Researcher: The target is a YdhG-like domain-containing protein: MGKQGPMPSFETIDDYIAHQPKPVQAVLQELRTIIKEAAPDTVEVLNYKVPAFTLVPGGKRDQQIMMAGYAKFVGFYPFPTVMTAFKEELTGYKTGKGSVQFPLDKPLPKDLIKRMVIYRHQEILKNWKSGLKTE

The starting nanobody is: QVQLQESGGGLVQAGGSLRLSCAASGRTFSIFAMGWFRQAPGTEREFVAAIGKYIGTTYYADSVKGRFTISIDKAKNTVYLQMNSLKPEDTAVYYCAAATVSGSRGSTTYWGQGTQVTVSS

Predicted complex (target, then binder):
Amino acid sequence: MGKQGPMPSFETIDDYIAHQPKPVQAVLQELRTIIKEAAPDTVEVLNYKVPAFTLVPGGKRDQQIMMAGYAKFVGFYPFPTVMTAFKEELTGYKTGKGSVQFPLDKPLPKDLIKRMVIYRHQEILKNWKSGLKTE
Amino acid sequence: QVQLQESGGGLVQAGGSLRLSCAASGRTFSIFAMGWFRQAPGTEREFVAAIGKYIGTTYYADSVKGRFTISIDKAKNTVYLQMNSLKPEDTAVYYCAAATVSGSRGSTTYWGQGTQVTVSS
Repeated sequence: MGKQGPMPSFETIDDYIAHQPKPVQAVLQELRTIIKEAAPDTVEVLNYKVPAFTLVPGGKRDQQIMMAGYAKFVGFYPFPTVMTAFKEELTGYKTGKGSVQFPLDKPLPKDLIKRMVIYRHQEILKNWKSGLKTE
Repeated sequence: QVQLQESGGGLVQAGGSLRLSCAASGRTFSIFAMGWFRQAPGTEREFVAAIGKYIGTTYYADSVKGRFTISIDKAKNTVYLQMNSLKPEDTAVYYCAAATVSGSRGSTTYWGQGTQVTVSS
């Protein structure tokens, strides 16, 4: 049984971005910057070679926002509830259940992305509040 | 694992202002949010405000929006509640709370002992 072919080993989001096509690299760097401006203290991680931003210490996938590079777009994964909340503002984009596609040839919607990141963090706080039942 | 110490409660006239503080100690690196809850006699404890420790986003109960401001000093692990335009309905024991990540999905909440706020007409 032969080994699987070599896969690049990414230790950081920087390594991940450097292995993408140049047009994708530029958009990923911009998206990373926008996310970090909205949430300056996030921790960057790689989940199975996908960049993620942890919104709370030790947070897992449901407390993370992700991004990924593709041939013709960058994927932004702010979580399904955020996609629902911003549905009308996202009508100009291709979307999935928990994702939106940003074409490489159009400017990123900086204000919209920041509001989506902040909204997700507020949801985490709201879920903490809702999980605290009185006696 | 986390201890919370409130201060700043007291008696104030309606329309006045008061600032509560809550310092966290112990395993504070695991705290991802701090907040304030309150309980008036004969009522259930209710949420007032929360702030994300690292990201700094805030969430307020509708009854206090525009009047109360939550803030945090991350270096001191201390959360503040600036209460302006106080009303007699704000009279309650105010409890500090801290949310920590517990395991892979949950959180554990630590509580302070409470500080009395009394708003007189």

Where do they meet?

Modeller: Mainly along the target helix carrying His121, Leu125, Trp128 and Leu132, and at nearby loops bearing Asp41, Val56 and Pro57. All structures and outcomes here are computed, not measured. Numbering is sequential along each chain, not by antibody convention.

Researcher: What about methionine in place of Ala33, a CDR1 residue against target Trp128?

Modeller: The mutant ranks far lower than the start, with no reliable placement. There is probably little room beside that ring.

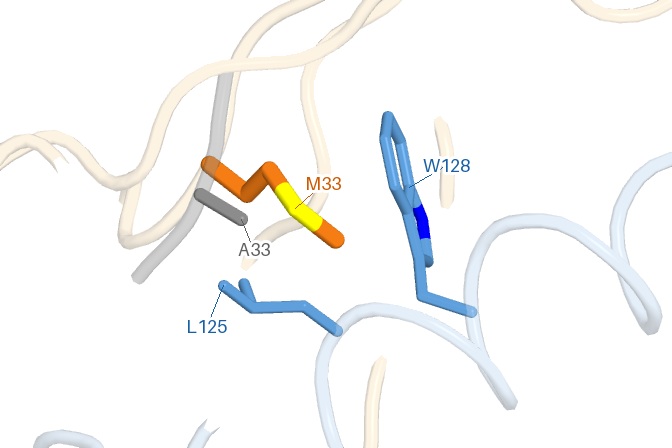
Methionine in place of Ala33 near Leu125 and Trp128, with the old side chain gray, the new orange and target residues blue. Throughout, dashed lines are the polar contacts of just the one model drawn; the text goes by what most predictions agree on, which may be fewer bonds.

Researcher: In CDR2, take tyrosine in place of Ile51, leucine in place of Tyr54 and asparagine in place of Thr57. Ile51 grazes target Leu125, Tyr54 meets Asp41 and Pro57, and Thr57 touches Gln122 and hydrogen-bonds to His121.

Modeller: It ranks lower. Its position is uncertain, and no single swap can be blamed.

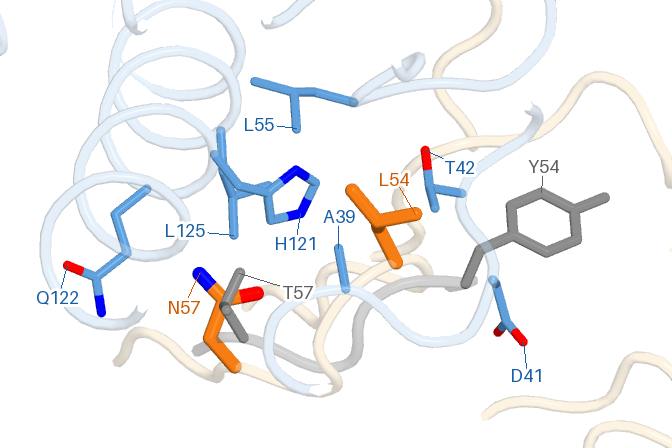
Leucine in place of Tyr54 and asparagine in place of Thr57, near target Asp41 and His121.

Researcher: And tryptophan in place of Tyr59, isoleucine in place of Ala99 and leucine in place of Ser107? Tyr59 lies against target Lys126 and Lys129; in CDR3, Ala99 contacts Trp128 and Ser107 skims it.

Modeller: Predicted binding is far worse, with no dependable arrangement. All three side chains grow, so crowding is plausible.

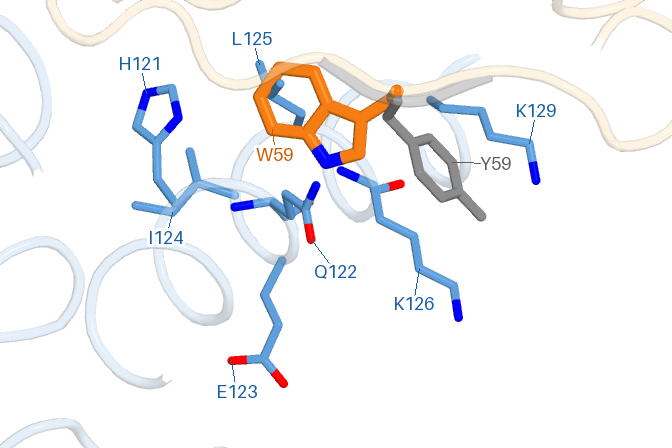
Tryptophan in place of Tyr59, overlaid on the earlier pose near target Lys126 and Lys129.

Researcher: Suppose leucine in place of Phe32, which touches target Val56 and Pro57, and isoleucine in place of Thr57, the partner of target His121?

Modeller: This ranks far lower and cannot be placed with confidence. Losing the ring or the hydroxyl might matter, but they go together.

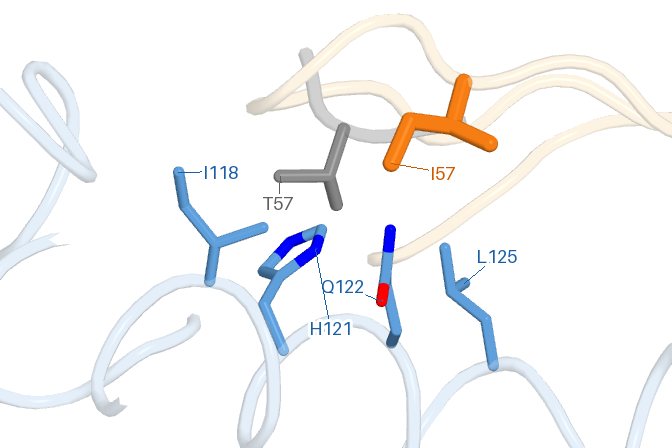
Isoleucine in place of Thr57, near target His121 and Gln122.

Researcher: What of leucine in place of Tyr59, beside the two target lysines?

Modeller: The modelled interaction gets stronger, making this the incumbent. Leu59 keeps both lysines and adds target Gln122 and Leu125. A compact aliphatic group seems to fit the helix better than a ring.

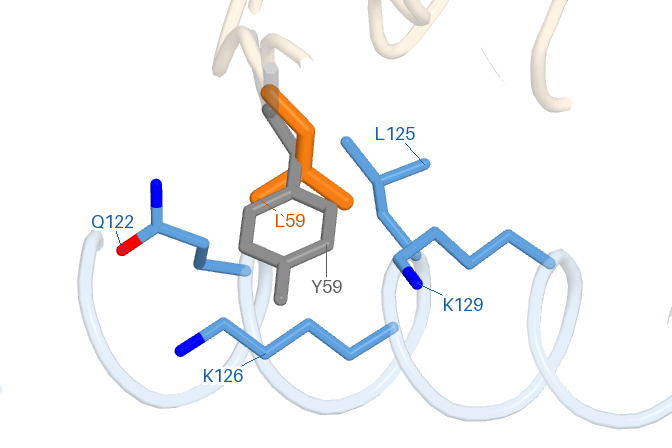
Leucine in place of Tyr59, with target Gln122, Leu125, Lys126 and Lys129.

Researcher: Then tryptophan in place of Phe32, valine in place of Ala97 and asparagine in place of Thr109? Phe32 meets target Val56 and Pro57, Ala97 meets Trp128, and Thr109 hydrogen-bonds to Trp128 and touches Leu132.

Modeller: It ranks higher, and all three carry forward. Trp32 additionally reaches target Ile124 and Trp128, Val97 adds Leu132, and Asn109 preserves threonine's contacts. Extra nonpolar burial probably helps, though credit cannot be divided.

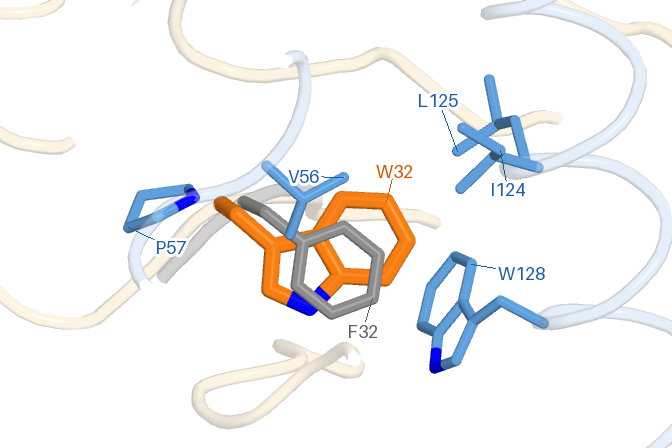
Tryptophan in place of Phe32, with target Val56, Pro57, Ile124 and Trp128.

Researcher: Consider methionine in place of Trp32, valine in place of Ala98 and leucine in place of Asn109. Trp32 bridges the target's loop and helix, Ala98 brushes Trp128, and Asn109 hydrogen-bonds to it.

Modeller: The mutant is predicted to bind far worse, and its docking is uncertain. It gives up a broad ring and a polar partner, either of which could matter.

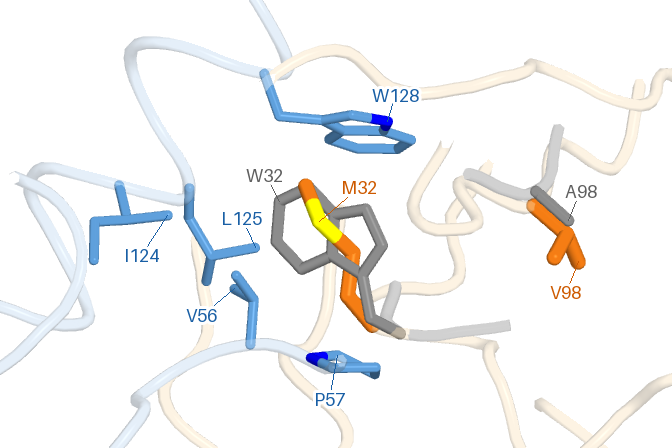
Methionine in place of Trp32 and valine in place of Ala98, near target Pro57 and Trp128.

Researcher: How about arginine in place of Gly35, just within reach of target Trp128, and glutamine in place of Ser102, which makes no lasting contact?

Modeller: It ranks far below the incumbent. Arg35 hydrogen-bonds to Trp128's backbone, while Gln102 stays free. The nanobody shifts: its Ser107 and Asn109 settle against Trp128, but Ala33 and Val97 leave that ring and Phe37 leaves target Leu132. Arginine's bulk probably disrupts the fit.

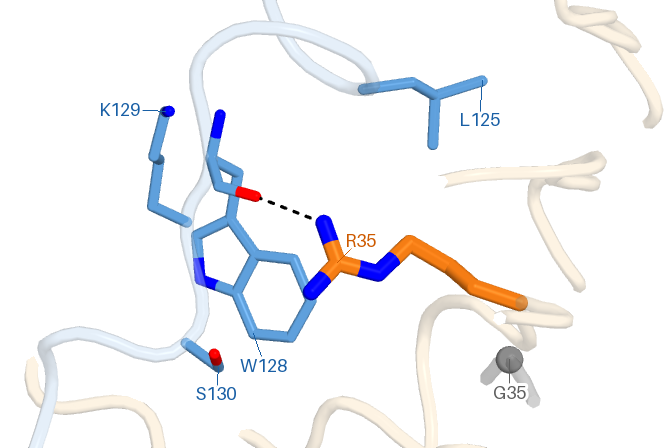
Arginine in place of Gly35, near target Trp128 and Lys129.

Researcher: And isoleucine in place of Tyr54, against target Asp41 and Pro57?

Modeller: The ranking is about level, so the incumbent stays. Ile54 keeps both contacts and adds target Leu55, while neighbouring contacts reshuffle. The ring appears dispensable.

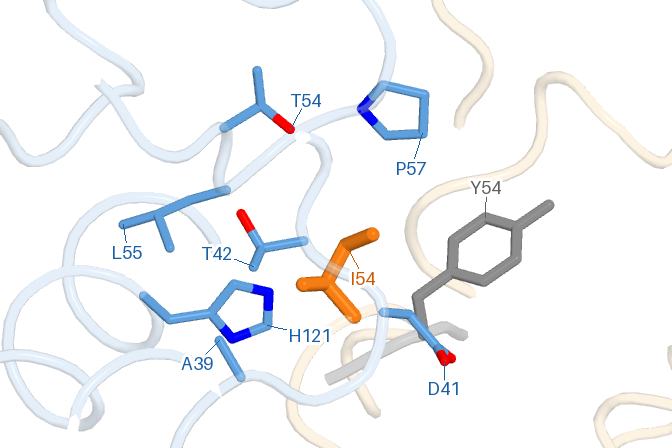
Isoleucine in place of Tyr54, with target Asp41, Leu55 and Pro57.

Researcher: Take aspartate in place of Gly52, valine in place of Tyr54 and methionine in place of Ser107. Gly52 grazes target His121 and Leu125, Tyr54 meets Asp41 and Pro57, and Ser107 skims Trp128.

Modeller: The modelled interaction gets weaker. Met107 rests on target Trp128 and Val54 trades Pro57 for His121, but Asp52 hardly engages and the nanobody's Thr57 loses His121. A charge near Leu125 may be unfavorable.

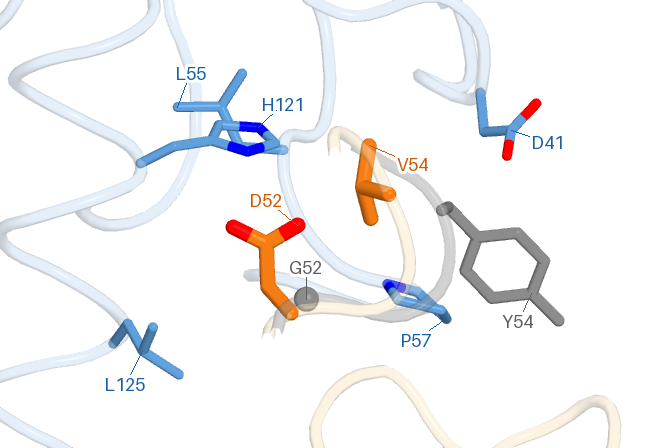
Valine in place of Tyr54 and aspartate in place of Gly52, near target Asp41, His121 and Leu125.

Researcher: From those same contacts, what about phenylalanine in place of Gly52 and isoleucine in place of Tyr54, plus valine in place of Thr57, which hydrogen-bonds to target His121?

Modeller: Predicted to bind better, this becomes the incumbent. Phe52 lies against target Val56, His121, Ile124 and Leu125, Ile54 retains only Asp41, and Val57 meets Ile118, His121 and Gln122. Filling the space beside glycine plausibly outweighs losing the hydrogen bond and the salt bridge from nanobody Lys74 to Asp41, though neither Phe52 nor Val57 is isolated.

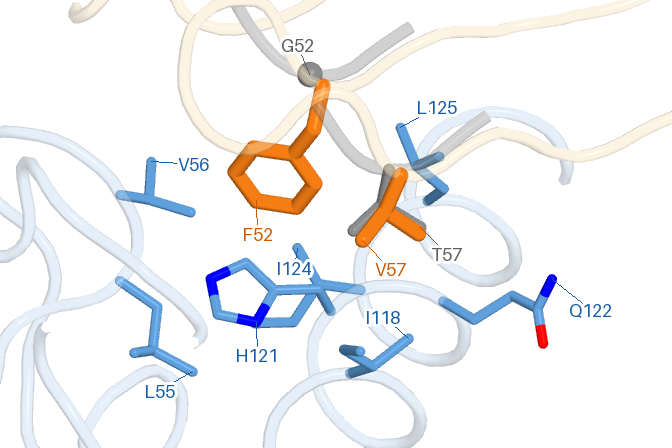
Valine in place of Thr57 and phenylalanine in place of Gly52, near target Val56, His121 and Leu125.

Researcher: Then histidine in place of Val57, against target Ile118, His121 and Gln122?

Modeller: That ranks far lower. His57 retains only Ile118, and the nanobody's Thr58 loses its backbone hydrogen bond to Gln122. The ring may be too bulky to nestle against the helix.

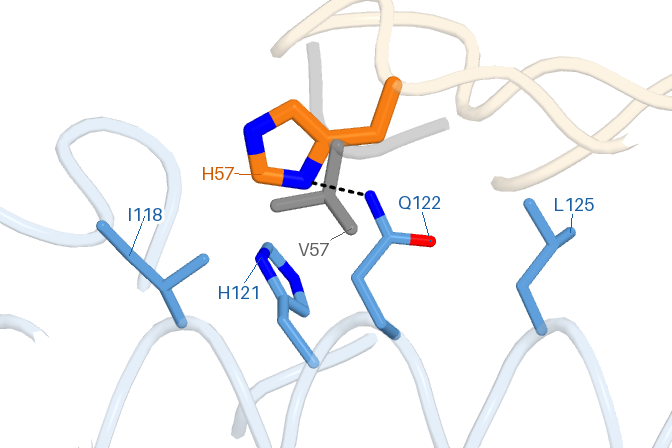
Histidine in place of Val57, with target Ile118, His121 and Gln122.

Researcher: What of isoleucine in place of Thr58, whose backbone bonds to target Gln122, and glutamine in place of the unengaged Ser102?

Modeller: The mutant ranks higher, and both swaps stay. Ile58 only brushes target Leu125, without that bond, and Gln102 has no stable partner. The contacts do not explain the gain.

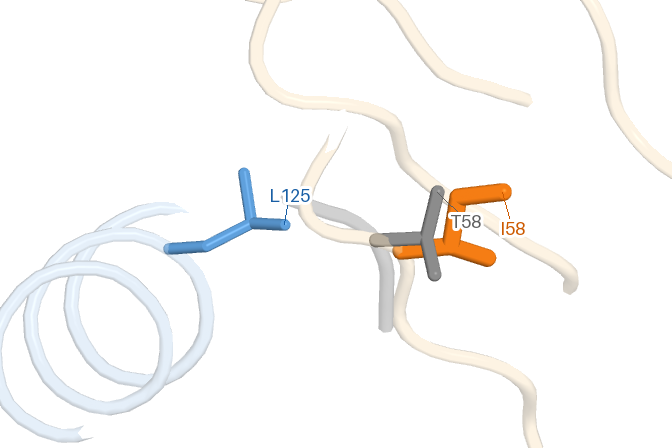
Isoleucine in place of Thr58, near target Leu125.

Researcher: And tyrosine in place of Phe52, with serine in place of Asn109? Phe52 meets target Val56, His121, Ile124 and Leu125; Asn109 now hydrogen-bonds to Trp128 and Glu135 and touches Leu132.

Modeller: The modelled interaction gets far weaker. Tyr52 loses Val56 and Ile124, Ser109 keeps only the Trp128 bond, and nanobody Ala33 leaves that ring. The hydroxyl may suit the nonpolar recess poorly, and serine may be too short.

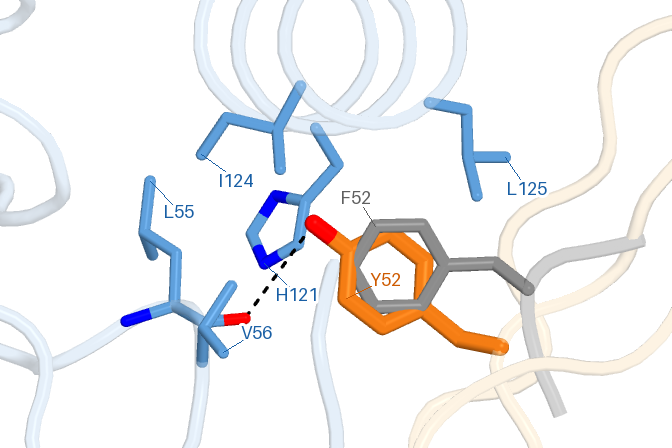
Tyrosine in place of Phe52, near target Val56, His121, Ile124 and Leu125.

Researcher: What about arginine in place of Leu59, against target Leu125, Lys126 and Lys129?

Modeller: It is predicted to bind far worse, with no trustworthy placement. Positive charge beside two lysines probably meets repulsion.

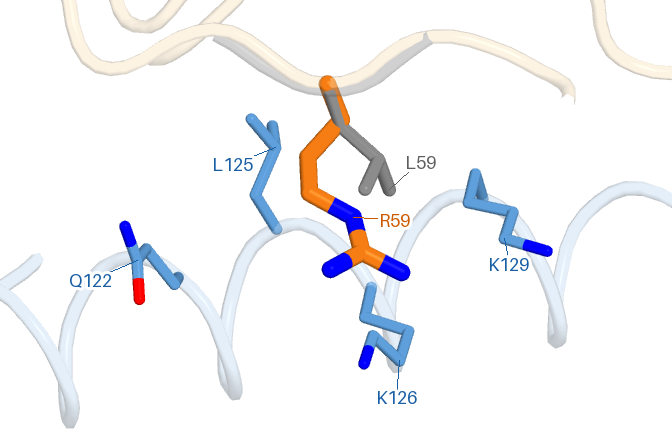
Arginine in place of Leu59, overlaid on the earlier pose near target Lys126 and Lys129.

Researcher: Consider threonine in place of Gly35, valine in place of Ile55 and alanine in place of Val97. Gly35 grazes target Trp128, Ile55 meets Ala38, Ala39 and His121, and Val97 touches Trp128 and Leu132.

Modeller: It ranks far lower, its orientation unresolved. Crowding at 35 or thinner packing at the other two could be responsible.

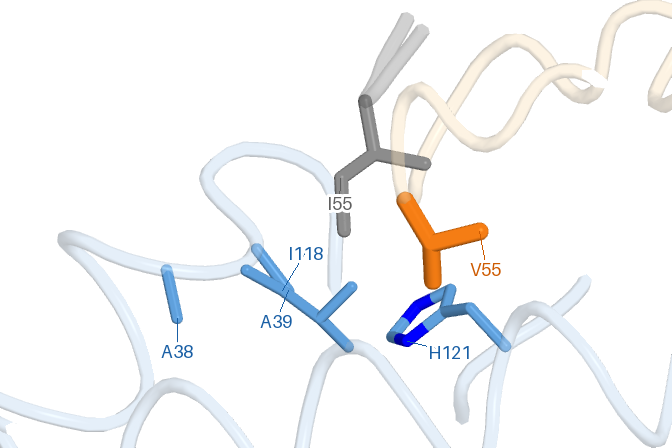
Valine in place of Ile55, overlaid on the earlier pose near target Ala38, Ala39 and His121.

Researcher: Which design ranks best overall?

Modeller: The incumbent, far above the start and with a confidently predicted interface. It carries Trp32, Phe52, Ile54, Val57, Ile58, Leu59, Val97, Gln102 and Asn109: QVQLQESGGGLVQAGGSLRLSCAASGRTFSIWAMGWFRQAPGTEREFVAAIFKIIGVILYADSVKGRFTISIDKAKNTVYLQMNSLKPEDTAVYYCVAATVQGSRGSTNYWGQGTQVTVSS

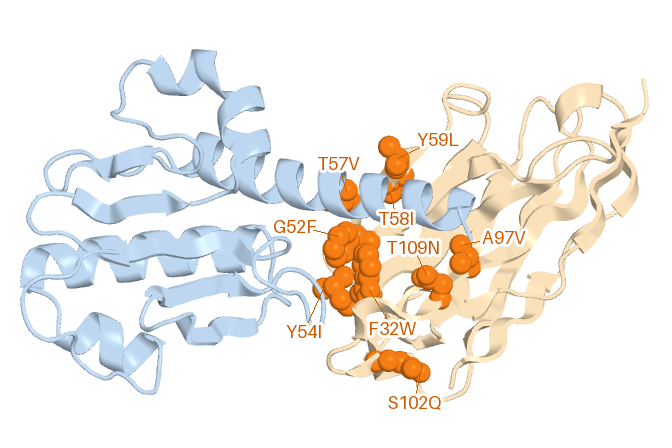
The final complex, target pale blue and nanobody pale orange, with side chains that differ from the start as orange spheres.

Researcher: So what does this target want?

Modeller: The predictions favor nonpolar coverage of its helix and the adjoining loop. On the nanobody, that means aromatic Trp32 and Phe52 bridging target Val56 and Ile124, and aliphatic Ile55, Val57 and Leu59 along the stretch from His121 to Lys129. Around target Trp128 and Leu132, they favor small Ala33, Gly35 and Ala99, with Val97, framework Phe37 and Trp111, and hydrogen-bonding Asn109. Position 54 accepts tyrosine or isoleucine.

They disfavor a long side chain at 33, histidine at 57 and positive charge at 59. Enlarging Gly35 or adding polarity at 52 also looks unfavorable, though that evidence comes only from combined swaps.